What the Chryseobacterium Transposase Asks of a Minibinder

The target is a protein from Chryseobacterium annotated as "transposase and inactivated derivatives", and the stretch used here may be one domain of it. Transposases are enzymes that move segments of DNA. Everything below, structures and outcomes alike, is computed; nothing has been measured in an assay.

Target sequence: MIPDYKQIYTDILKEKFPEKLIDTAIRLKLESLHSAIDILKFNQLIFGEPEFTVGFNNQRLRSYDEESILKILRYQKKNELTNLQLSHHFKISRNTITKWKTIFKL

The site is mixed. The target's first residues, Met1 to Asp4, form a loop leading into a helix that carries Tyr5, Ile8, Asp11, Ile12, Glu15 and Lys16. Beside it lie Ala36, Ile39, Leu40 and Asn43, then a loop from Gly48 to Phe52. Arg60 and Arg94 add positive charge nearby.

The binder is a 91-residue minibinder with three helices. Each variant is built from the current lead, and its replacements are kept only if it is predicted to do better. The first lead is the starting design.

Starting binder sequence: QSLVEEFAEYAYGVLEFAASLGNRRSFALISERILKDAREFAREQGFSPSETRELMDSVEAAVRQERAELLAALAAALAEEEEEEEEEEEQ

Predicted starting complex, target first:
């Protein structure tokens, strides 16, 4: 079963933040929740930046699908970001970024 | 794979992912939705009260486990921040 994050966030917004559902930009972003990175960015839009950088282990790596990991690493190369800058931008630990690059040989 | 196993995979996967987003408020709201989904699933499947309680206990335990891991990650991050501040002051 693949989670329907669009419906999950829609229901949360209807109950807790109904005024945000009026915003056309928010509704458009809800329609585009296709990958883990889309969801991460939407979560930041609604709830703010992560409170801290979350470390990852092998079980946490399953929370980010391969497509999202590759999108994050491509974003790093495109914008010429260091691992520290990437870590701050996505609130993902530098150790996790290094593990991703090792696993995917990037 | 049974419907119960499929629901469990959904619920635990969402909880693990929500914790990875690093935001306590969003985790609380998403976990609240997952608990509602679990109760609705039990109702749709015609679970007895004892079967419903067993499912809810299991999902609640998963919520507690993932919340504890989120809080542990927060504590570790704050400790690293304090360590970095002490090193900068010594320099």
């Amino acid at each position: 079963m693949i989670p329907d994050y669009k419906q999950i966030y829609t229901d949360i917004l209807k109950e807790k933040f109904p005024e945000k559902l009026i915003d056309t930009a928010i509704r458009l972003k809800l329609e585009s929740l296709h990958s883990a990175i889309d969801i991460l960015k939407f979560n930041q839009l609604i709830f703010g930046e992560p409170e801290f950088t979350v470390g990852f282990n092998n079980q946490r790596l399953r929370s980010y699908d391969e497509e999202s990991i590759l999108k994050i690493l491509r974003y790093q190369k495109k914008n010429e970001l260091t691992n520290l800058q990437l870590s701050h931008h996505f609130k993902i630990s530098r150790n996790t970024i290094t593990k991703w690059k090792t696993i995917f040989k990037l | 794979q049974s419907l119960v196993e499929e629901f469990a995979e959904y619920a635990y996967g969402v909880l693990e992912f929500a914790a990875s987003l690093g935001n306590r408020r969003s985790f609380a709201l998403i976990s609240e939705r997952i608990l509602k989904d679990a109760r609705e699933f039990a109702r749709e499947q015609g679970f007895s009260p004892s079967e419903t309680r067993e499912l809810m206990d299991s999902v609640e335990a998963a919520v507690r486990q993932e919340r504890a891991e989120l809080l542990a990650a927060l504590a570790a991050a704050l400790a690293e921040e304090e360590e970095e501040e002490e090193e900068e002051e010594e320099q």

Glu84 sits late in the binder's third helix. What does Glu84Asp do, keeping the charge but shortening the side chain?

Result: Predicted affinity holds steady, and the lead stays as it was. Glu84 only grazes the target's Arg94, and Asp84 has no lasting contact. Probably the original touch is too slight to matter.

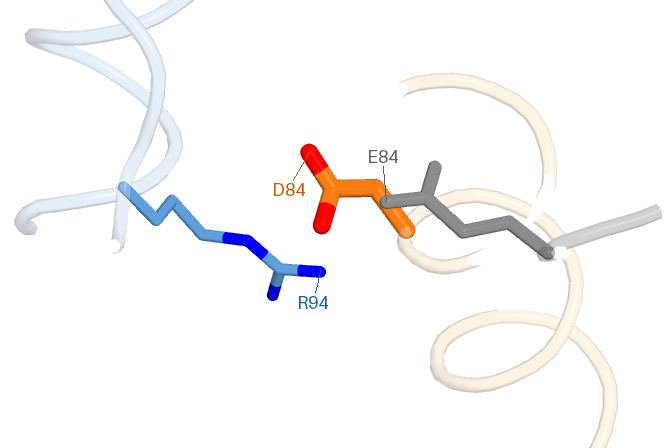
Glu84Asp near the target's Arg94, with the old side chain gray, the new one orange and the target blue. Only one of the repeated predictions is pictured each time, with dashes for its possible hydrogen bonds; the text follows the consensus of the predictions, so the two can differ.

Arg33 lies midway along the binder's second helix. What follows from Arg33Leu, which trades a charged side chain for a greasy one?

Result: Predicted affinity falls sharply. Arg33 forms a salt bridge with the target's Asp11, touches Ile8 and hydrogen-bonds to the backbone of Gln7. The model of the Leu33 variant is too uncertain to read new contacts from. A likely reason is that leucine cannot answer the acid's charge.

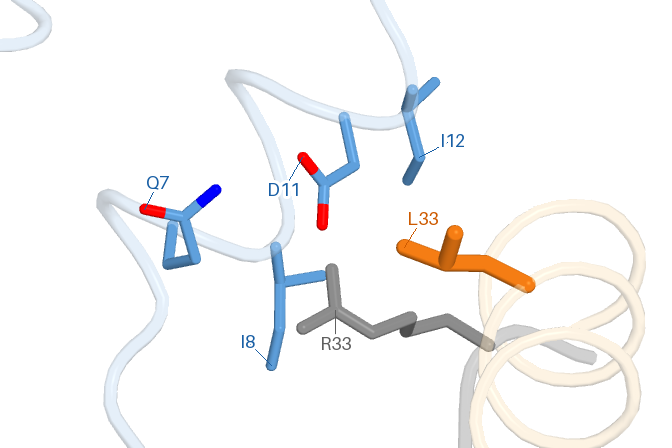
Arg33Leu beside the target's Gln7, Ile8, Asp11 and Ile12.

One turn further along the same helix is Asp37. How does the variant with Asp37Tyr compare?

Result: It is predicted to bind far more tightly, and it becomes the current lead. Asp37 has no steady target contact, whereas Tyr37 rests against the target's Pro3, Ile8 and Asp11 and hydrogen-bonds to Asp11. The pose shifts too, and Tyr10 gains a hydrogen bond to the backbone of Pro3. The gain plausibly comes from an aromatic ring that offers both nonpolar surface and a polar group, where a negative charge had sat near an acid.

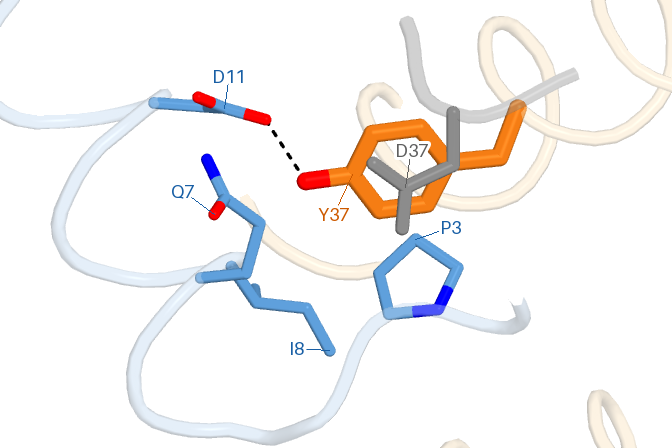
Asp37Tyr beside the target's Pro3, Gln7, Ile8 and Asp11.

Now four replacements together: Leu29Lys and Glu44Leu in helix 2, Ala73Ser and Glu84Asp in helix 3. What is their joint effect?

Result: This is a much poorer predicted binder, so the Tyr37 lead stands. In that lead, Leu29 nestles among the target's Ile12, Lys16 and Phe47, and Ala73 touches Phe52. The variant's pose is not dependable, so its contacts cannot be compared. Lys29 would bring positive charge close to Lys16, a possible cause, but the group does not isolate it. Glu84Asp was neutral alone in the starting design.

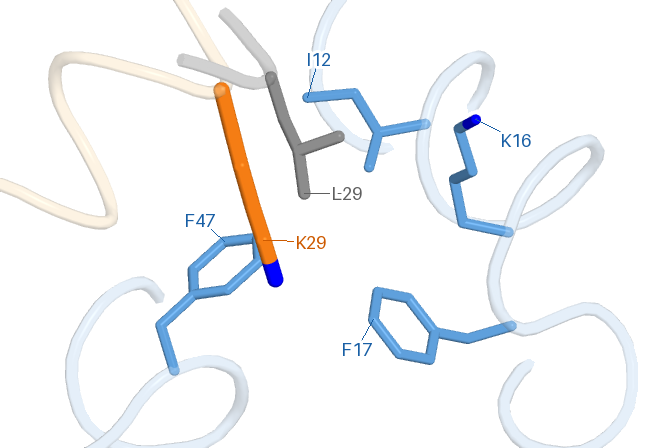
Leu29Lys near the target's Ile12, Lys16, Phe17 and Phe47.

Asn23 is in the loop joining helices 1 and 2. Does Asn23Gln, a longer side chain with the same amide group, change anything?

Result: Binding is predicted to be about as strong as before, and the lead is unchanged. Both side chains hydrogen-bond to the backbone of the target's Phe47, and Gln23 also contacts its side chain. Keeping the amide probably preserves what counts.

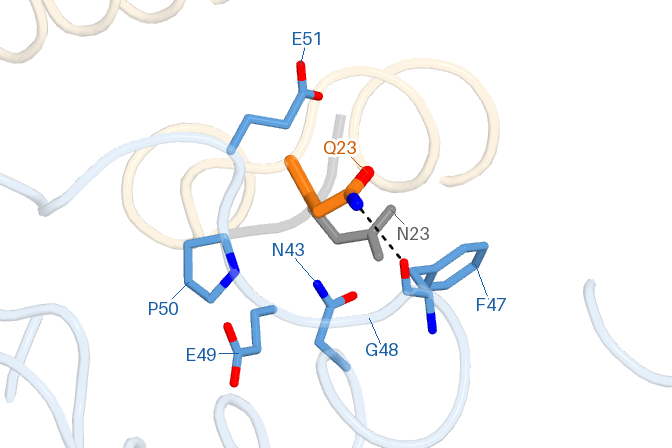
Asn23Gln near the target's Asn43, Phe47, Gly48, Glu49, Pro50 and Glu51.

Another set of four: Glu9Asp and Tyr10Arg in helix 1, with Leu70Phe and Ala73Leu in helix 3. Where does this variant land?

Result: Predicted affinity rises, and all four replacements join the current lead. Glu9 has no steady contact, but Asp9 forms a salt bridge with the target's Arg94. Arg10 keeps contact with Ile2, trades Pro3's side chain for Met1, and hydrogen-bonds to the backbones of Ile2 and Pro3. Phe70 and Leu73 still cover Phe52, now with larger nonpolar side chains. The pose also shifts, so credit belongs to the group.

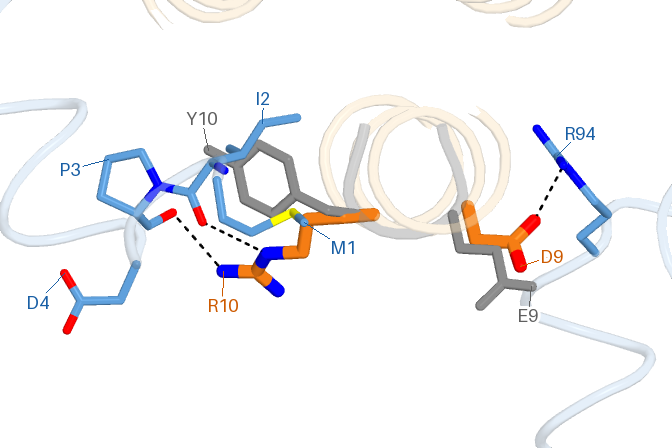
Tyr10Arg and Glu9Asp near the target's Met1, Ile2, Pro3, Asp4 and Arg94.

What if position 10 becomes aromatic again, through Arg10Phe?

Result: The variant is predicted to bind more weakly, and Arg10 stays. Phe10 touches the target's Ile2 and Pro3 but loses both hydrogen bonds to their backbones. Nearby, Phe7 lets go of Met1 and Ile2. The simplest inference is that a phenyl ring cannot replace arginine's hydrogen bonds.

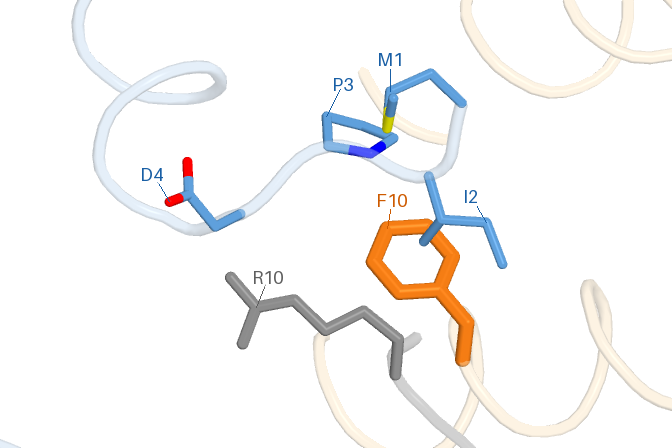
Arg10Phe near the target's Met1, Ile2, Pro3 and Asp4.

Next, Tyr37Asn in helix 2 is combined with Glu69Gln, Phe70Ile and Leu73Gly in helix 3. What becomes of the binding?

Result: Predicted affinity drops steeply. Asn37 merely brushes residues that Tyr37 holds firmly and loses the hydrogen bond to the target's Asp11. Gln69 gives up a salt bridge with Arg60, Ile70 still meets Phe52, and Gly73 hardly reaches it. Lost nonpolar surface and lost charge pairing both fit the result, but their shares cannot be separated.

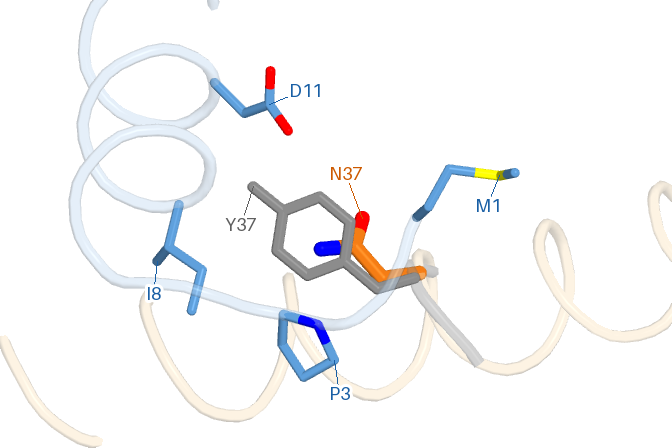
Tyr37Asn near the target's Met1, Pro3, Ile8 and Asp11.

Val14 is in the middle of helix 1. Can it give way to a similarly sized but more polar residue, Val14Thr?

Result: It can, with predicted affinity essentially unchanged, though the lead keeps valine. Either residue touches the target's Tyr5 and hydrogen-bonds to it through the binder's own backbone. Arg10 loses its hydrogen bond to the backbone of Pro3, at no evident cost. Similar size probably explains the tolerance.

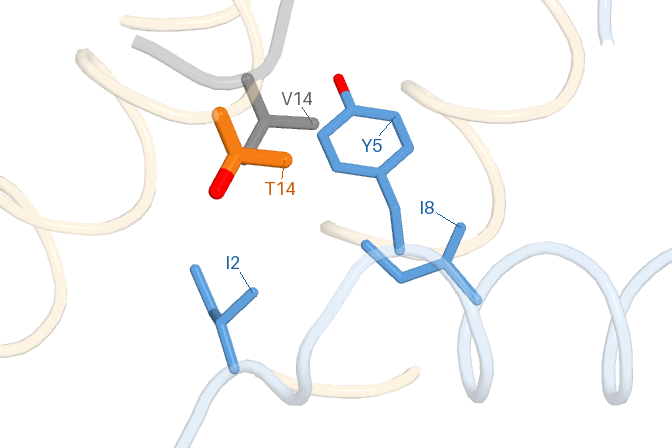
Val14Thr near the target's Ile2, Tyr5 and Ile8.

How does Val14Thr fare alongside Ser26Asn and Lys36His in helix 2 and Glu66Lys in helix 3?

Result: This combination is predicted to weaken binding. Asn26 trades a hydrogen bond with the target's Asn43 for one with Tyr9. His36 loses the salt bridge that Lys36 makes with Glu15, perhaps because histidine is less reliably charged. Position 66 has no steady contact either way, but Glu69 loses its salt bridge with Arg60. Since Val14Thr is neutral alone, suspicion falls on the other three, without singling one out.

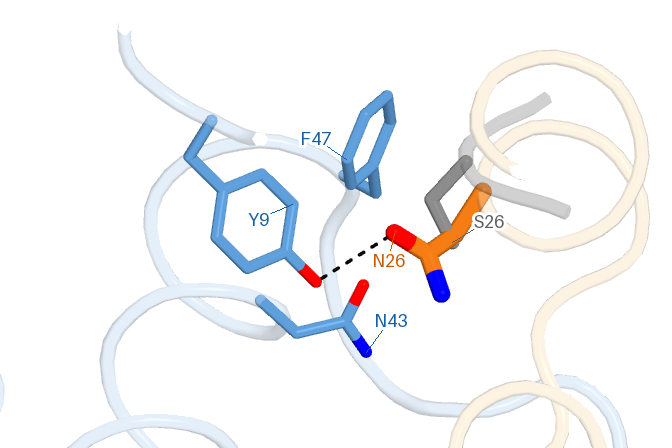
Ser26Asn near the target's Tyr9, Asn43 and Phe47.

Consider Leu21Ile at the end of helix 1, Asn23Val in the loop, and Leu29Ala and Lys36Gly in helix 2. What does this variant do?

Result: It is a far poorer predicted binder. Ile21 loses touch with the target's Ile39, and Val23 swaps hydrogen bonds to the backbones of Phe47 and Gly48 for contact with Pro50. Ala29 no longer reaches Phe17, and Gly36 leaves Glu15 unpaired. The replacements mostly remove size, polarity or charge, which fits the loss, but none can be blamed individually.

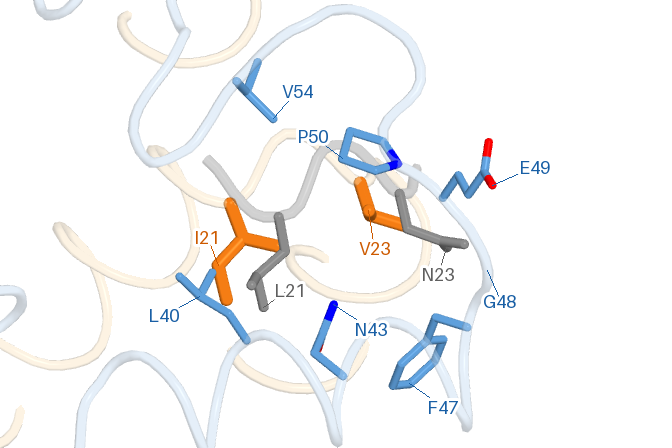
Leu21Ile and Asn23Val near the target's Leu40, Asn43, Phe47, Gly48, Glu49, Pro50 and Val54.

What is the net effect of Ser20Leu in helix 1, Glu32Asp in helix 2, and Glu66Gly and Glu69Asp in helix 3?

Result: Predicted affinity barely moves, and the lead remains. Leu20 gains contact with the target's Val54 and Leu61, where Ser20 makes only a passing touch. Against that, the shorter Asp32 and Asp69 lose salt bridges with Lys16 and Arg60. Gains and losses may offset each other, though the set cannot prove it.

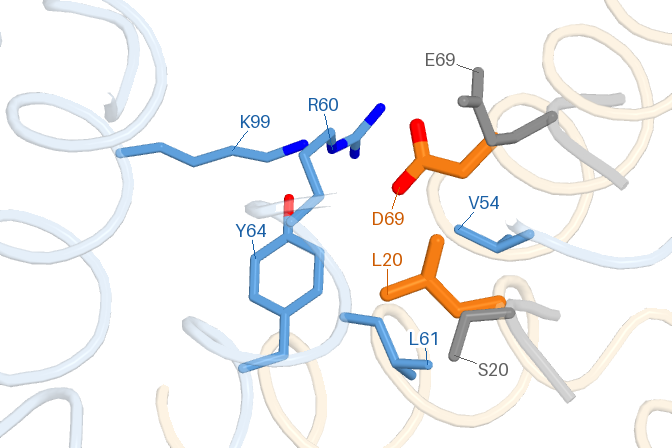
Ser20Leu and Glu69Asp near the target's Val54, Arg60, Leu61, Tyr64 and Lys99.

Phe7Trp in helix 1, Gly22Val and Asn23Lys in the loop, and Arg33Tyr in helix 2 come next. Do they help or hurt?

Result: Predicted affinity decreases greatly. Trp7 gives up contact with the side chains of the target's Met1 and Ile2 for Pro3 and a hydrogen bond to Met1's backbone. Val22 adds contacts with Phe52 and Val54, and Lys23 adds a salt bridge with Glu51. Tyr33 hydrogen-bonds to Glu15 but loses Arg33's salt bridges with Asp11 and Glu15. That lost charge pairing is a reasonable suspect, given Arg33Leu, but it is not isolated here.

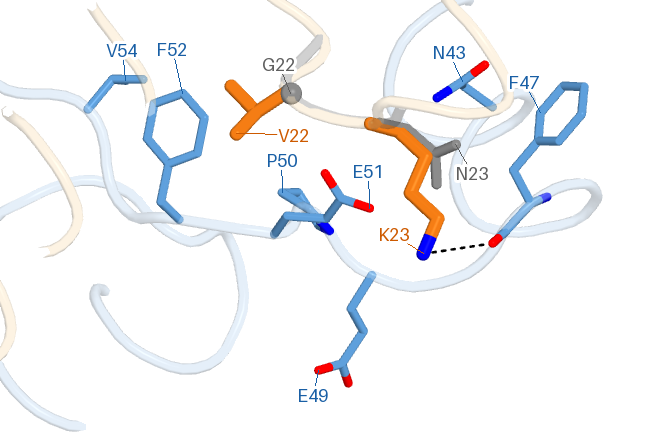
Asn23Lys and Gly22Val near the target's Asn43, Phe47, Glu49, Pro50, Glu51, Phe52 and Val54.

Glu66 in helix 3 has no steady target contact. What does Glu66Asp alone bring?

Result: It is predicted to weaken binding, even though Asp66 gains a salt bridge with the target's Arg62. The pose shifts, Arg10 leaves Met1, Leu29 leaves Phe17, and Glu32 loses its salt bridge with Lys16. These losses may outweigh the gain, but the contacts do not settle why so small a change matters.

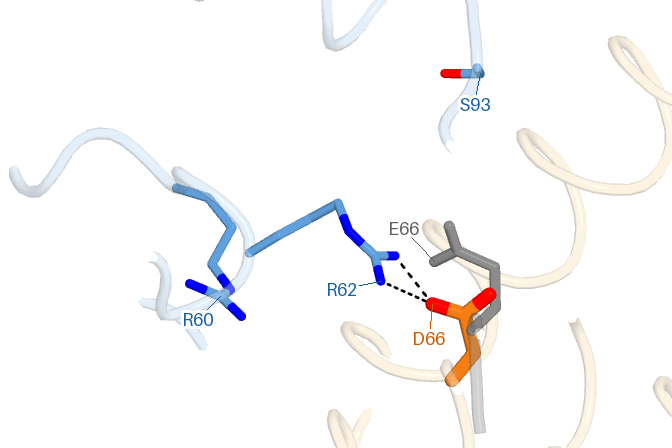
Glu66Asp near the target's Arg60, Arg62 and Ser93.

Near the start of helix 1 is Glu6. What does a large aromatic side chain do there, as Glu6Trp?

Result: The variant is a poorer predicted binder. Glu6 lightly touches the target's Met1, and Trp6 does no better against Ile2. Meanwhile Phe7 loses Met1, Leu29 loses Phe17, and Arg10 loses its hydrogen bond to Pro3's backbone. Tryptophan's bulk may disturb its neighbors without earning contact of its own.

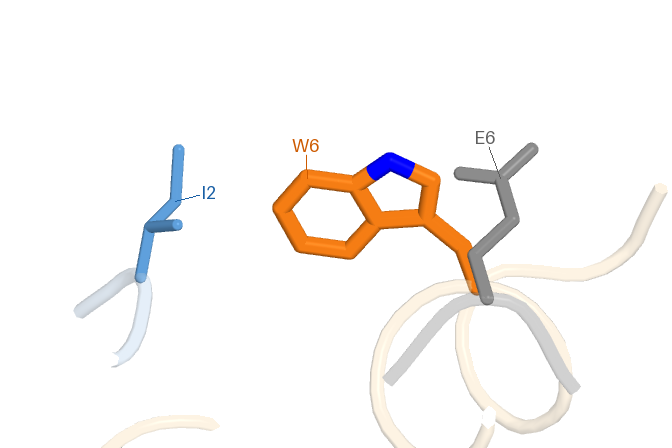
Glu6Trp near the target's Ile2.

What happens with Glu32Lys and Phe41Trp in helix 2 plus Glu66Asp and Glu69Trp in helix 3?

Result: Predicted affinity falls. Lys32 places positive charge near the target's Lys16, where Glu32 had formed a salt bridge. Trp41 hardly meets Met1, which Phe41 contacts well. Asp66 pairs with Arg62, and Trp69 exchanges the salt bridge with Arg60 for contacts with Gln59, Arg62 and Ser63. Like charges repel, which may contribute, but Glu66Asp is already unfavorable alone.

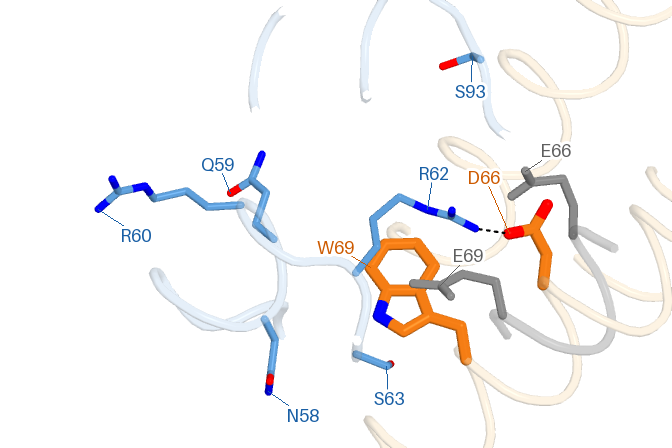
Glu69Trp and Glu66Asp near the target's Asn58, Gln59, Arg60, Arg62, Ser63 and Ser93.

And if position 6 takes a smaller nonpolar side chain, Glu6Leu?

Result: Predicted affinity stays level, so the lead is not replaced. Leu6 makes firmer contact with the target's Met1, while Arg10 again loses its hydrogen bond to Pro3's backbone. The two changes may roughly cancel.

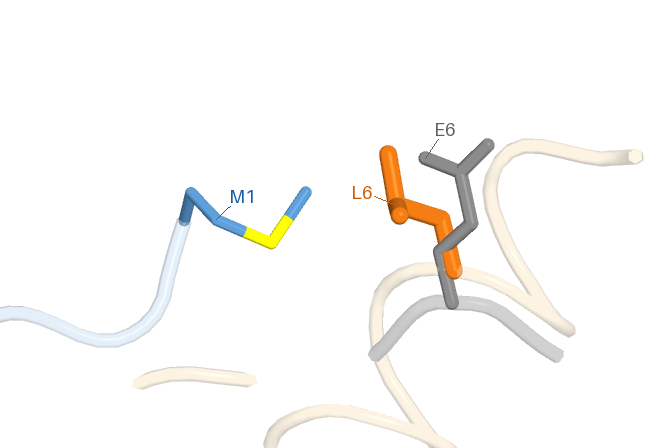
Glu6Leu near the target's Met1.

The overall best is therefore the lead carrying Asp37Tyr, Glu9Asp, Tyr10Arg, Leu70Phe and Ala73Leu. It is predicted to bind far more tightly than the starting design.

Final binder sequence: QSLVEEFADRAYGVLEFAASLGNRRSFALISERILKYAREFAREQGFSPSETRELMDSVEAAVRQERAEFLALLAAALAEEEEEEEEEEEQ

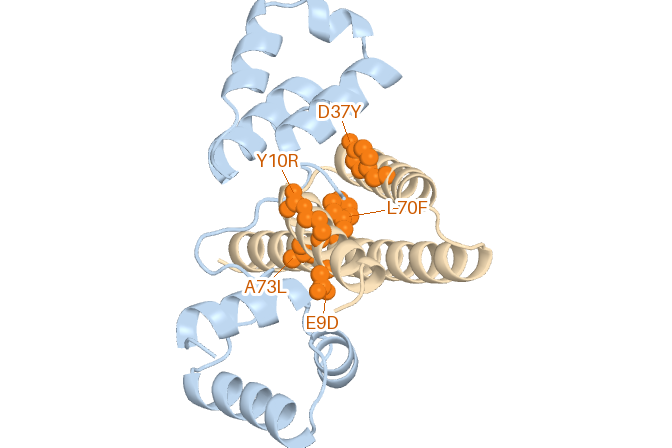
The whole final complex, target pale blue and binder pale orange, with side chains that differ from the start as orange spheres.

What, then, does this target want from a binder? The predictions most clearly favor tyrosine at position 37, set against the target's Pro3, Ile8 and Asp11, and arginine at 33, facing Asp11 and Glu15. At position 10, arginine is favored over phenylalanine, reaching the backbone of the target's first residues. Asp9, paired with Arg94, arrived in a successful group, so its own share is unknown.

Nonpolar side chains suit positions 21 and 29 along the target's helices, and 70 and 73 over Phe52, though evidence there comes only from grouped replacements. The loop accepts asparagine or glutamine at 23, and position 14 accepts valine or threonine. Lys36 matches Glu15, and both groups that removed it did worse. The salt bridges of Glu32 and Glu69 look less essential, since one variant lost both without a net penalty, perhaps helped by Leu20.

The predictions advise against removing the positive charge at 33, placing tryptophan at 6, or shortening Glu66 to aspartate. They also urge caution about positive charge near Lys16. Above all, a new contact is not automatically a gain: several variants added one and were still predicted to bind more weakly.